# Fitting a helical minibinder to a GNAT acetyltransferase

The target, a GNAT family acetyltransferase from Sphingobacteriaceae: MPIHYCDKEFRISADRPSFMKGQFIFLNLGLKNKSSITMTNYNALYKKIPVETYLRLRKESGLSPKTEKAANIGLKNSVCEVLVLNQEQQAVGMGRMIGDGGCHCQITDVCVLPEFQGHGIGRIIMEKLKHFIDHELPDSCYISLIADGDAVHLYEKFGFQTTLPKSTGMAYQKKAE

The starting binder, 76 residues long: DRQRRLLRGYKRHTEPEYAELLRRRAEFEEAVRRKREAGGGDAALSPEERAQIAKVRAIFDRKVKVYEELLREADQ

Here is the predicted structure of the unmutated complex.
């Protein structure tokens, strides 16, 4: 839902070394060649997201909950799934793409746990989703998403644009009684 | 079925990432070797540099293990 927490957990920040200890490793070995090493201690993987991981990531990122039944159905029908692991092999973020894989797809479920926001994880998720789009989806595929708050800036870097004024997003949430 | 196609796509994009990870590890180890040779062996590395090298090695080892597991699963 556009009015829910969905993308408020995304933080796109300038590359600044003061965010968190150990999130980016920089090593300069002092040689006259270009031997500096910069790397993240996160693994963003093309990997099937387990149902319990999906439910936990949504809940702990503050997104609206999904029932186990809904998740079991939905995760069988992804076009692409990205899971991000920290150095302790814990899932700390994800992203999904759904749709028919040909004419219409949607990026959804992009989230990063609050304590891991601000470290470029959202950018890494989008890099992997965009790579999949560029190499696996046919020309003319329309890929949409609902961007909340500051996450708009993340998506714009990957070529997504508002559809206004020609169209606007609309949503309906089916509620349990 | 759809899940098999999905997993084959994942493998196709994961394999180049694994290869690049291995290439980067080889580059890193060569840089360490060059620094040791330029400075007369282990004395060329401060205690802080040795600790950072160990951290980088541990990260590479964990990433390599993750990718090897992932690719093994994709073959099922």

The binder lays two helices across a site made largely of strands and loops. Helix 1 runs from target Asn77, past Tyr46 and the charged pair Lys128 and Glu136, to Leu29. Helix 2 returns over target Met39, Leu45 and Lys47.

Every structure and binding verdict here is computed, not measured. Mutations are always in the binder, and each mutant is compared with the incumbent, the best design so far.

## The helical faces and the Tyr46 region

Would L6I, F28K and V66H together impair recognition of the target?

Result: Yes, predicted recognition is far worse. Binder Leu6, Phe28 and Val66 originally rest on target Val79, Leu27/Ile37 and Leu45, respectively. The mutant has no reliable docking position. Putting polar groups on two greasy patches may be responsible, but no mutation is isolated.

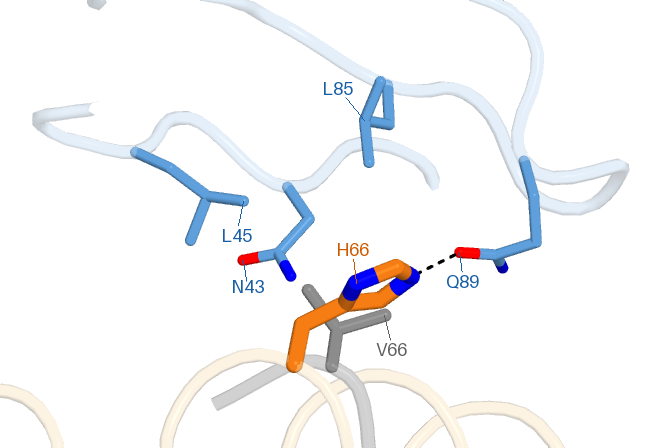
V66H near target Asn43, Leu45, Leu85 and Gln89, with the old side chain gray, the new one orange and target residues blue. Dashes in these pictures mark polar contacts in a single prediction; a bond that most other predictions lack is treated as absent in the text.

What do R2L, Q3D and L6T do to complex formation?

Result: It is predicted to be essentially unaffected. Binder Leu2 loses arginine's hydrogen bond to the target Asn77 backbone. Asp3 forms a salt bridge with target Lys48, and Thr6 hydrogen-bonds to the backbone of target Ser78 and Val79. Gains and losses may cancel.

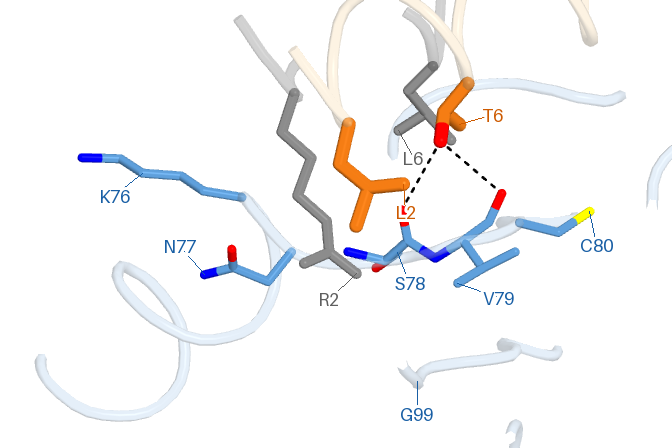
R2L and L6T beside target Asn77, Ser78, Val79 and Gly99.

Does G9F favour or disfavour binding?

Result: The prediction disfavours it. Binder Gly9 has no consistent partner, whereas phenylalanine reaches target Tyr46, Phe132 and Glu136. However, the binder shifts and its Tyr10 loses target Cys80, so accommodating the ring may carry a cost.

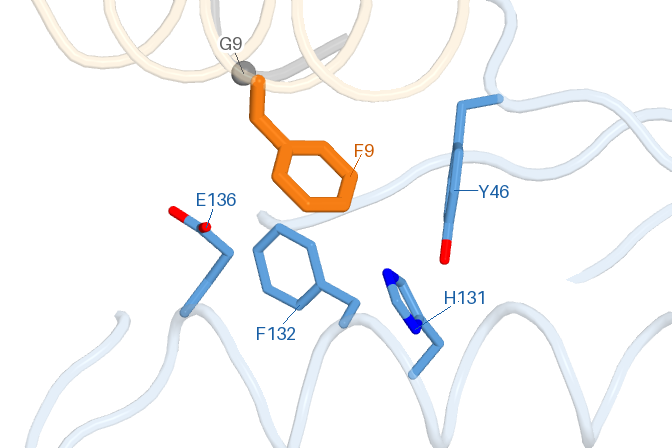
G9F among target Tyr46, His131, Phe132 and Glu136.

Does Y10N improve binding?

Result: Yes, predicted binding improves, and this mutant becomes the incumbent. Binder Tyr10 spreads across target Tyr46, Lys47, Cys80, Glu81 and Phe132. Asparagine touches just Tyr46 and hydrogen-bonds to its backbone, while binder Leu6 gains target Lys48 and Cys80. The smaller side chain perhaps lets the helix settle better.

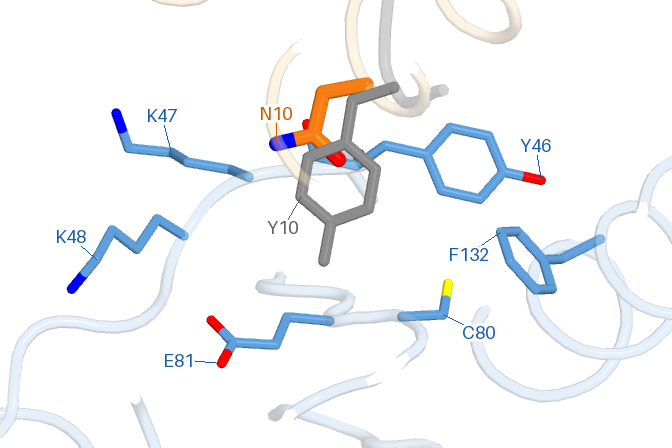
Y10N with target Tyr46, Lys47, Cys80, Glu81 and Phe132.

Would L6Y impair recognition?

Result: Yes, the model expects weaker recognition. Binder Leu6 nestles against target Lys48, Cys80 and Glu81, but tyrosine keeps only Cys80. Binder Arg2 also loses its packing against target Asn77. The long, rigid ring seems a poor fit.

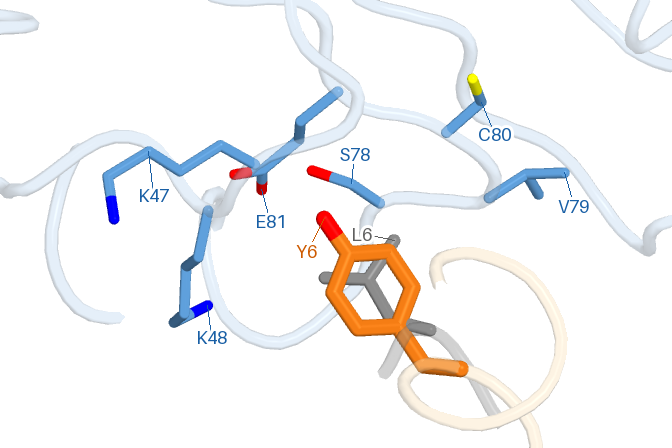
L6Y beside target Lys48, Cys80 and Glu81.

## The middle of helix 1

How does E17M affect complex formation?

Result: It is predicted to be strongly disfavoured. Binder Glu17 forms a salt bridge with target Lys128, which neutral methionine cannot replace. No dependable arrangement of the complex emerges, suggesting that this charge pair is an anchor.

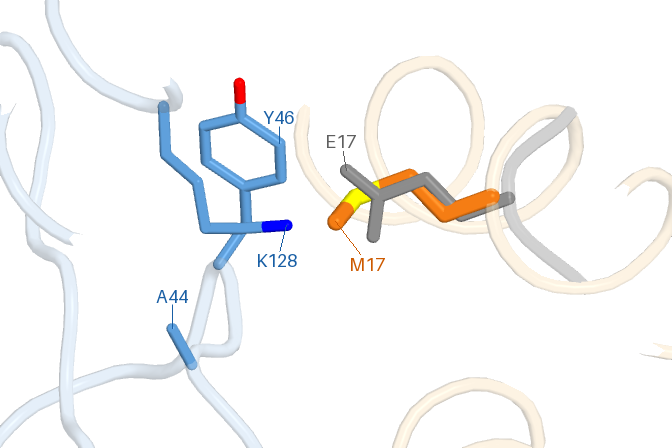
E17M laid onto the earlier design's pose, near target Tyr46 and Lys128.

Do E17R and V32F favour or disfavour binding?

Result: They disfavour predicted binding. The binder docks differently, its Arg17 only grazing target Tyr42, Asn43 and Ile124. Phe32 merely brushes target Leu29, which valine packed against. Losing the Lys128 bridge is again a plausible cause, though V32F may contribute.

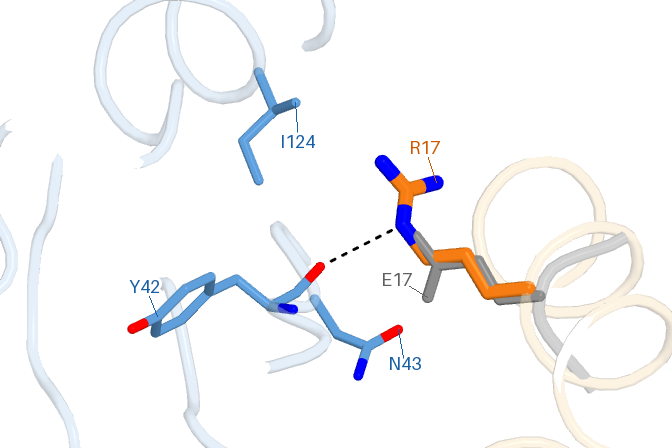
E17R near target Tyr42, Asn43 and Ile124, with the old binder laid onto the new pose.

## The Leu29 loop and neighbouring strands

Does A31L improve binding?

Result: Yes, in the prediction, and it joins Y10N in the incumbent. Binder Ala31 touches target Leu29 and Leu31; the longer leucine keeps Leu29 and reaches target Ser35 and Ser36. The binder shifts, its Arg34 and Lys35 gaining hydrogen bonds to the target backbone, while its Arg23 moves away from the like charge of target Lys34. Better filling of this edge probably helps.

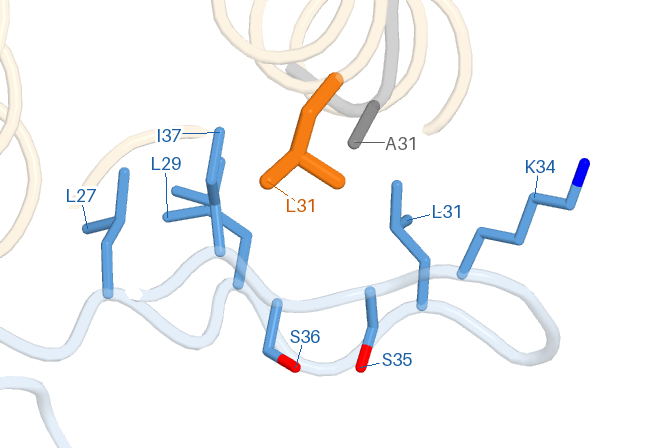
A31L with target Leu29, Leu31, Ser35 and Ser36.

Would F28H with R34I impair recognition?

Result: Yes, predicted recognition declines. Binder His28 keeps target Ile37 and hydrogen-bonds to target Tyr5, but gives up phenylalanine's contact with Leu27. Ile34 lacks arginine's hydrogen bonds to the backbone of target Asn33 and Lys34. Either loss could matter.

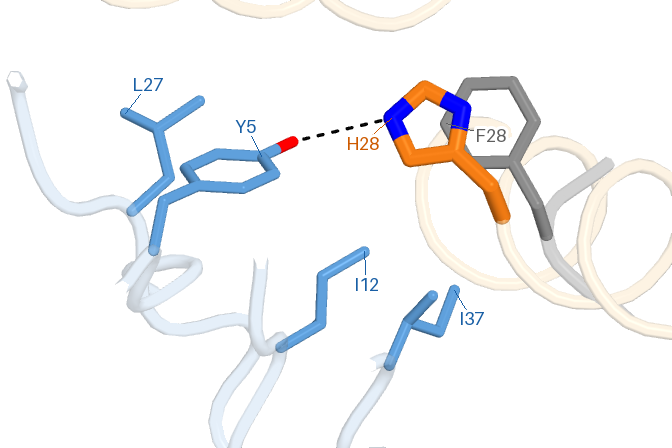
F28H among target Tyr5, Leu27 and Ile37.

## The charged flanks of helix 1

What does Q3D alone do to complex formation?

Result: The prediction is unfavourable. Binder Gln3 scarcely reaches target Lys48, and aspartate makes a salt bridge there, as in the earlier neutral triple mutant. This time the binder shifts and its Leu31 and Arg34 lose contacts, which may outweigh the new charge pair.

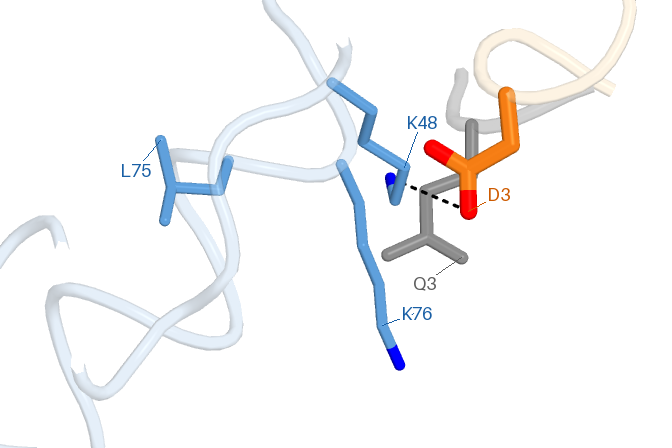
Q3D near target Lys48, Leu75 and Lys76.

With Y10N and A31L in place, does G9F favour or disfavour binding?

Result: Neither; predicted binding holds about level, and glycine stays. The ring again meets target Tyr46, Phe132 and Glu136, now without displacing the binder. Replacing the neighbouring binder Tyr10 may have made room for it.

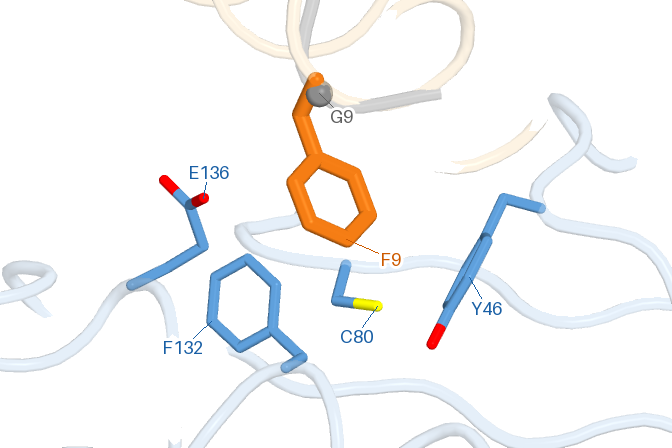
G9F beside target Tyr46, Cys80, Phe132 and Glu136.

Does R12F improve binding?

Result: No, it is predicted to weaken binding. Binder Arg12 pairs with the carboxylate of target Glu136, which phenylalanine hardly touches. The binder shifts and sheds contacts at its Leu31 and Arg34, so the salt bridge may help hold the helix in register.

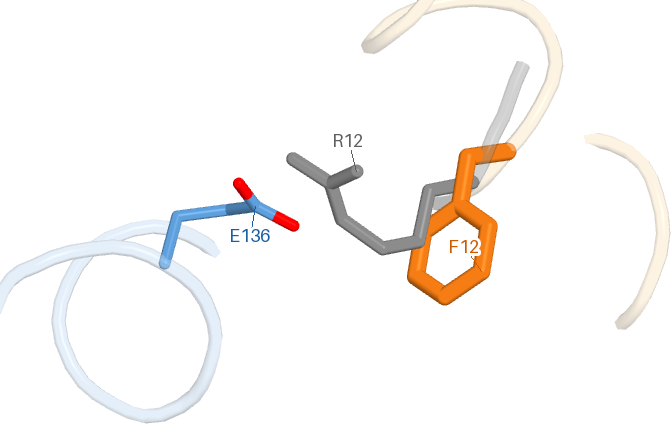
R12F next to target Glu136.

## Helix 2 and the adjoining helix 1 face

Would I53M impair recognition?

Result: No, computed recognition stays steady, and isoleucine is retained. Both side chains lie against target Leu29, which appears to accept either hydrophobic shape.

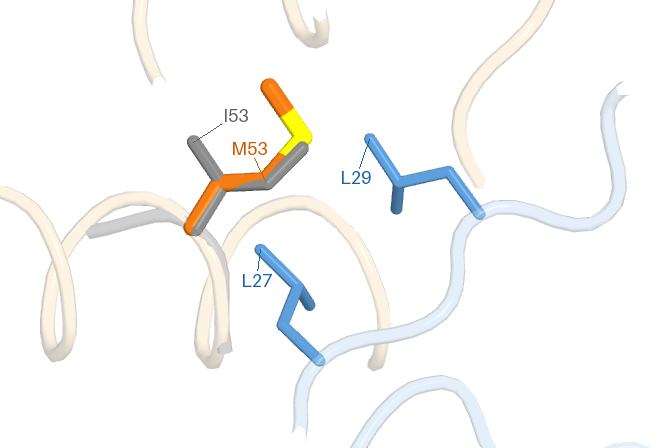
I53M beside target Leu27 and Leu29.

How does L70W affect complex formation?

Result: The model disfavours it. Binder Leu70 covers target Leu45 and Lys47. Tryptophan keeps Lys47 and hydrogen-bonds to the target Tyr46 backbone, but leaves Leu45, while binder Leu6 loses target Lys48. A compact aliphatic group seems better suited.

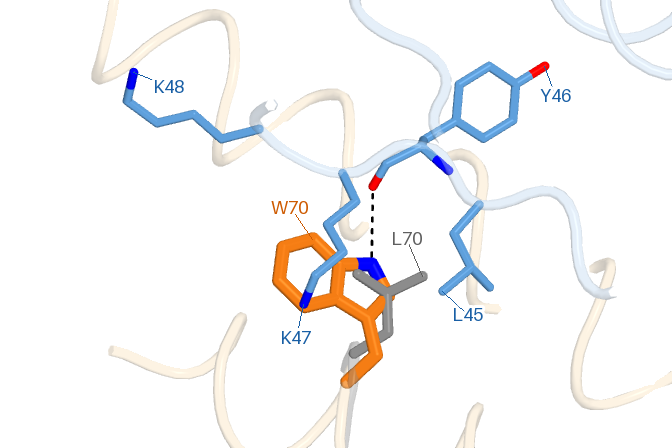
L70W over target Leu45, Tyr46, Lys47 and Lys48.

Do G9F, F28L and L70I together favour or disfavour binding?

Result: They favour predicted binding, and all three enter the incumbent. Binder Phe9 takes up its familiar target partners, Tyr46, Phe132 and Glu136. Leu28 only skims target Leu27 and Ile37, where phenylalanine packed, and Ile70 preserves the contacts with target Leu45 and Lys47. G9F alone was neutral on this background, so the gain presumably needs at least one of the others, but the contacts do not reveal which.

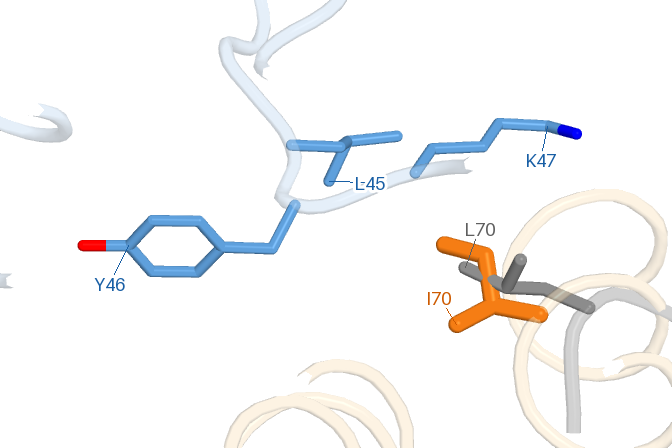
L70I against target Leu45, Tyr46 and Lys47.

Do R2M, F9E and K55E improve binding?

Result: No, predicted binding is much worse. The binder adopts another orientation, with position 2 leaving target Asn77 and Ser78 for Phe132 and Glu136. Glu9 keeps target Tyr46 but loses Phe132 and Glu136, and Glu55, formerly a lysine brushing target Ile25, pairs with target Lys34. An acid at position 9 might be repelled by Glu136, though the effects cannot be separated.

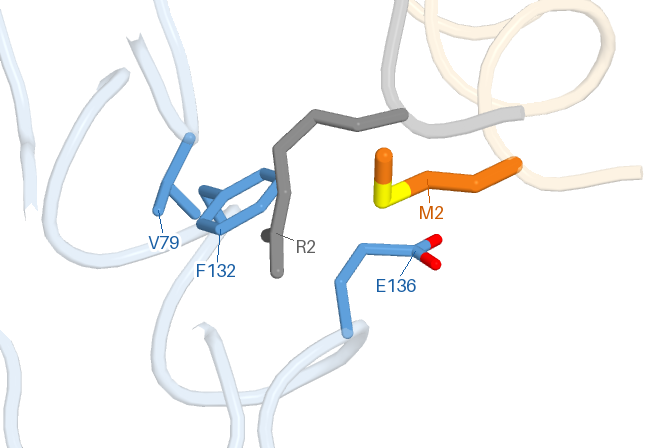
R2M with target Val79, Phe132 and Glu136, the old binder laid onto the new pose.

Would I59A and Y67R impair recognition?

Result: Yes, recognition is predicted to suffer. As the binder shifts, Ala59 trades isoleucine's packing on target Met39 and Gln87 for Thr40. Arg67 retains tyrosine's target partners, Asn43 and Leu45, but brings a positive charge close to target Lys128. Lost packing and repulsion are both plausible causes.

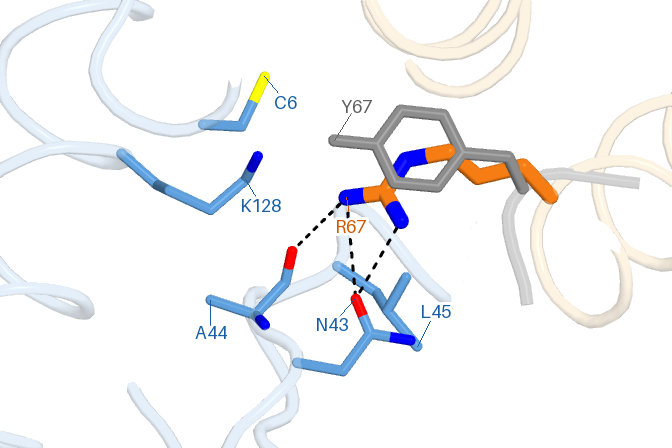
Y67R near target Asn43, Ala44, Leu45 and Lys128, with the old binder laid onto the new pose.

What do H13A and K63Q do to complex formation?

Result: It is predicted to be favoured, and both are kept. Binder Ala13 still touches target Tyr46, but drops histidine's contact with target His131 and hydrogen bond to Lys128. Gln63 only grazes target Met39, where lysine packed, and binder Val56 now reaches that methionine. Relief of crowding is possible, but the contacts offer no clear explanation.

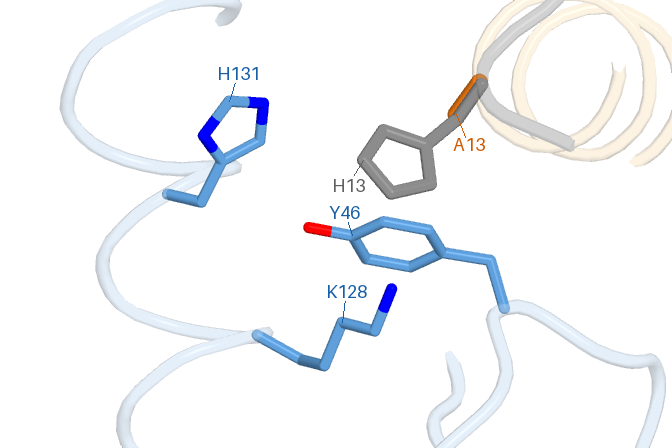
H13A beside target Tyr46, Lys128 and His131.

## The whole interface

The best design carries G9F, Y10N, H13A, F28L, A31L, K63Q and L70I. Its modelled interface is confident, and its predicted binding is far better than the starting binder's.

Its sequence: DRQRRLLRFNKRATEPEYAELLRRRAELEELVRRKREAGGGDAALSPEERAQIAKVRAIFDRQVKVYEEILREADQ

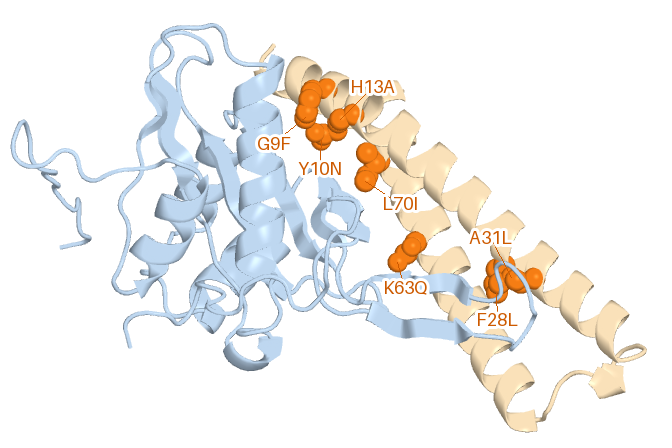
The whole final complex, with the target pale blue, the binder pale orange and side chains that differ from the start as orange spheres.

The predictions favour two charge pairs on helix 1: binder Glu17 with target Lys128, and binder Arg12 with target Glu136. Around target Tyr46, they prefer a small polar residue at binder position 10, and accept Phe9 and Ala13 alongside it. At the Leu29 loop, they favour leucine at binder position 31, with Arg34 and Lys35 bonding to the target backbone.

Helix 2 supplies a hydrophobic stripe. Binder Ile53, Val56, Ile59 and Phe60 cover the target's Leu27, Leu29, Ile37 and Met39 patch, while Tyr67 and Ile70 cover Leu45. Binder Glu69 and Glu73 complement target Lys47.

The predictions argue against large aromatics at binder positions 6 and 70, and against removing either helix 1 charge pair. Less certainly, they discourage polar residues at position 28 and positive charge near target Lys128. Above all, they favour changes that suit the whole interface: a new contact can be a net loss if contacts elsewhere give way.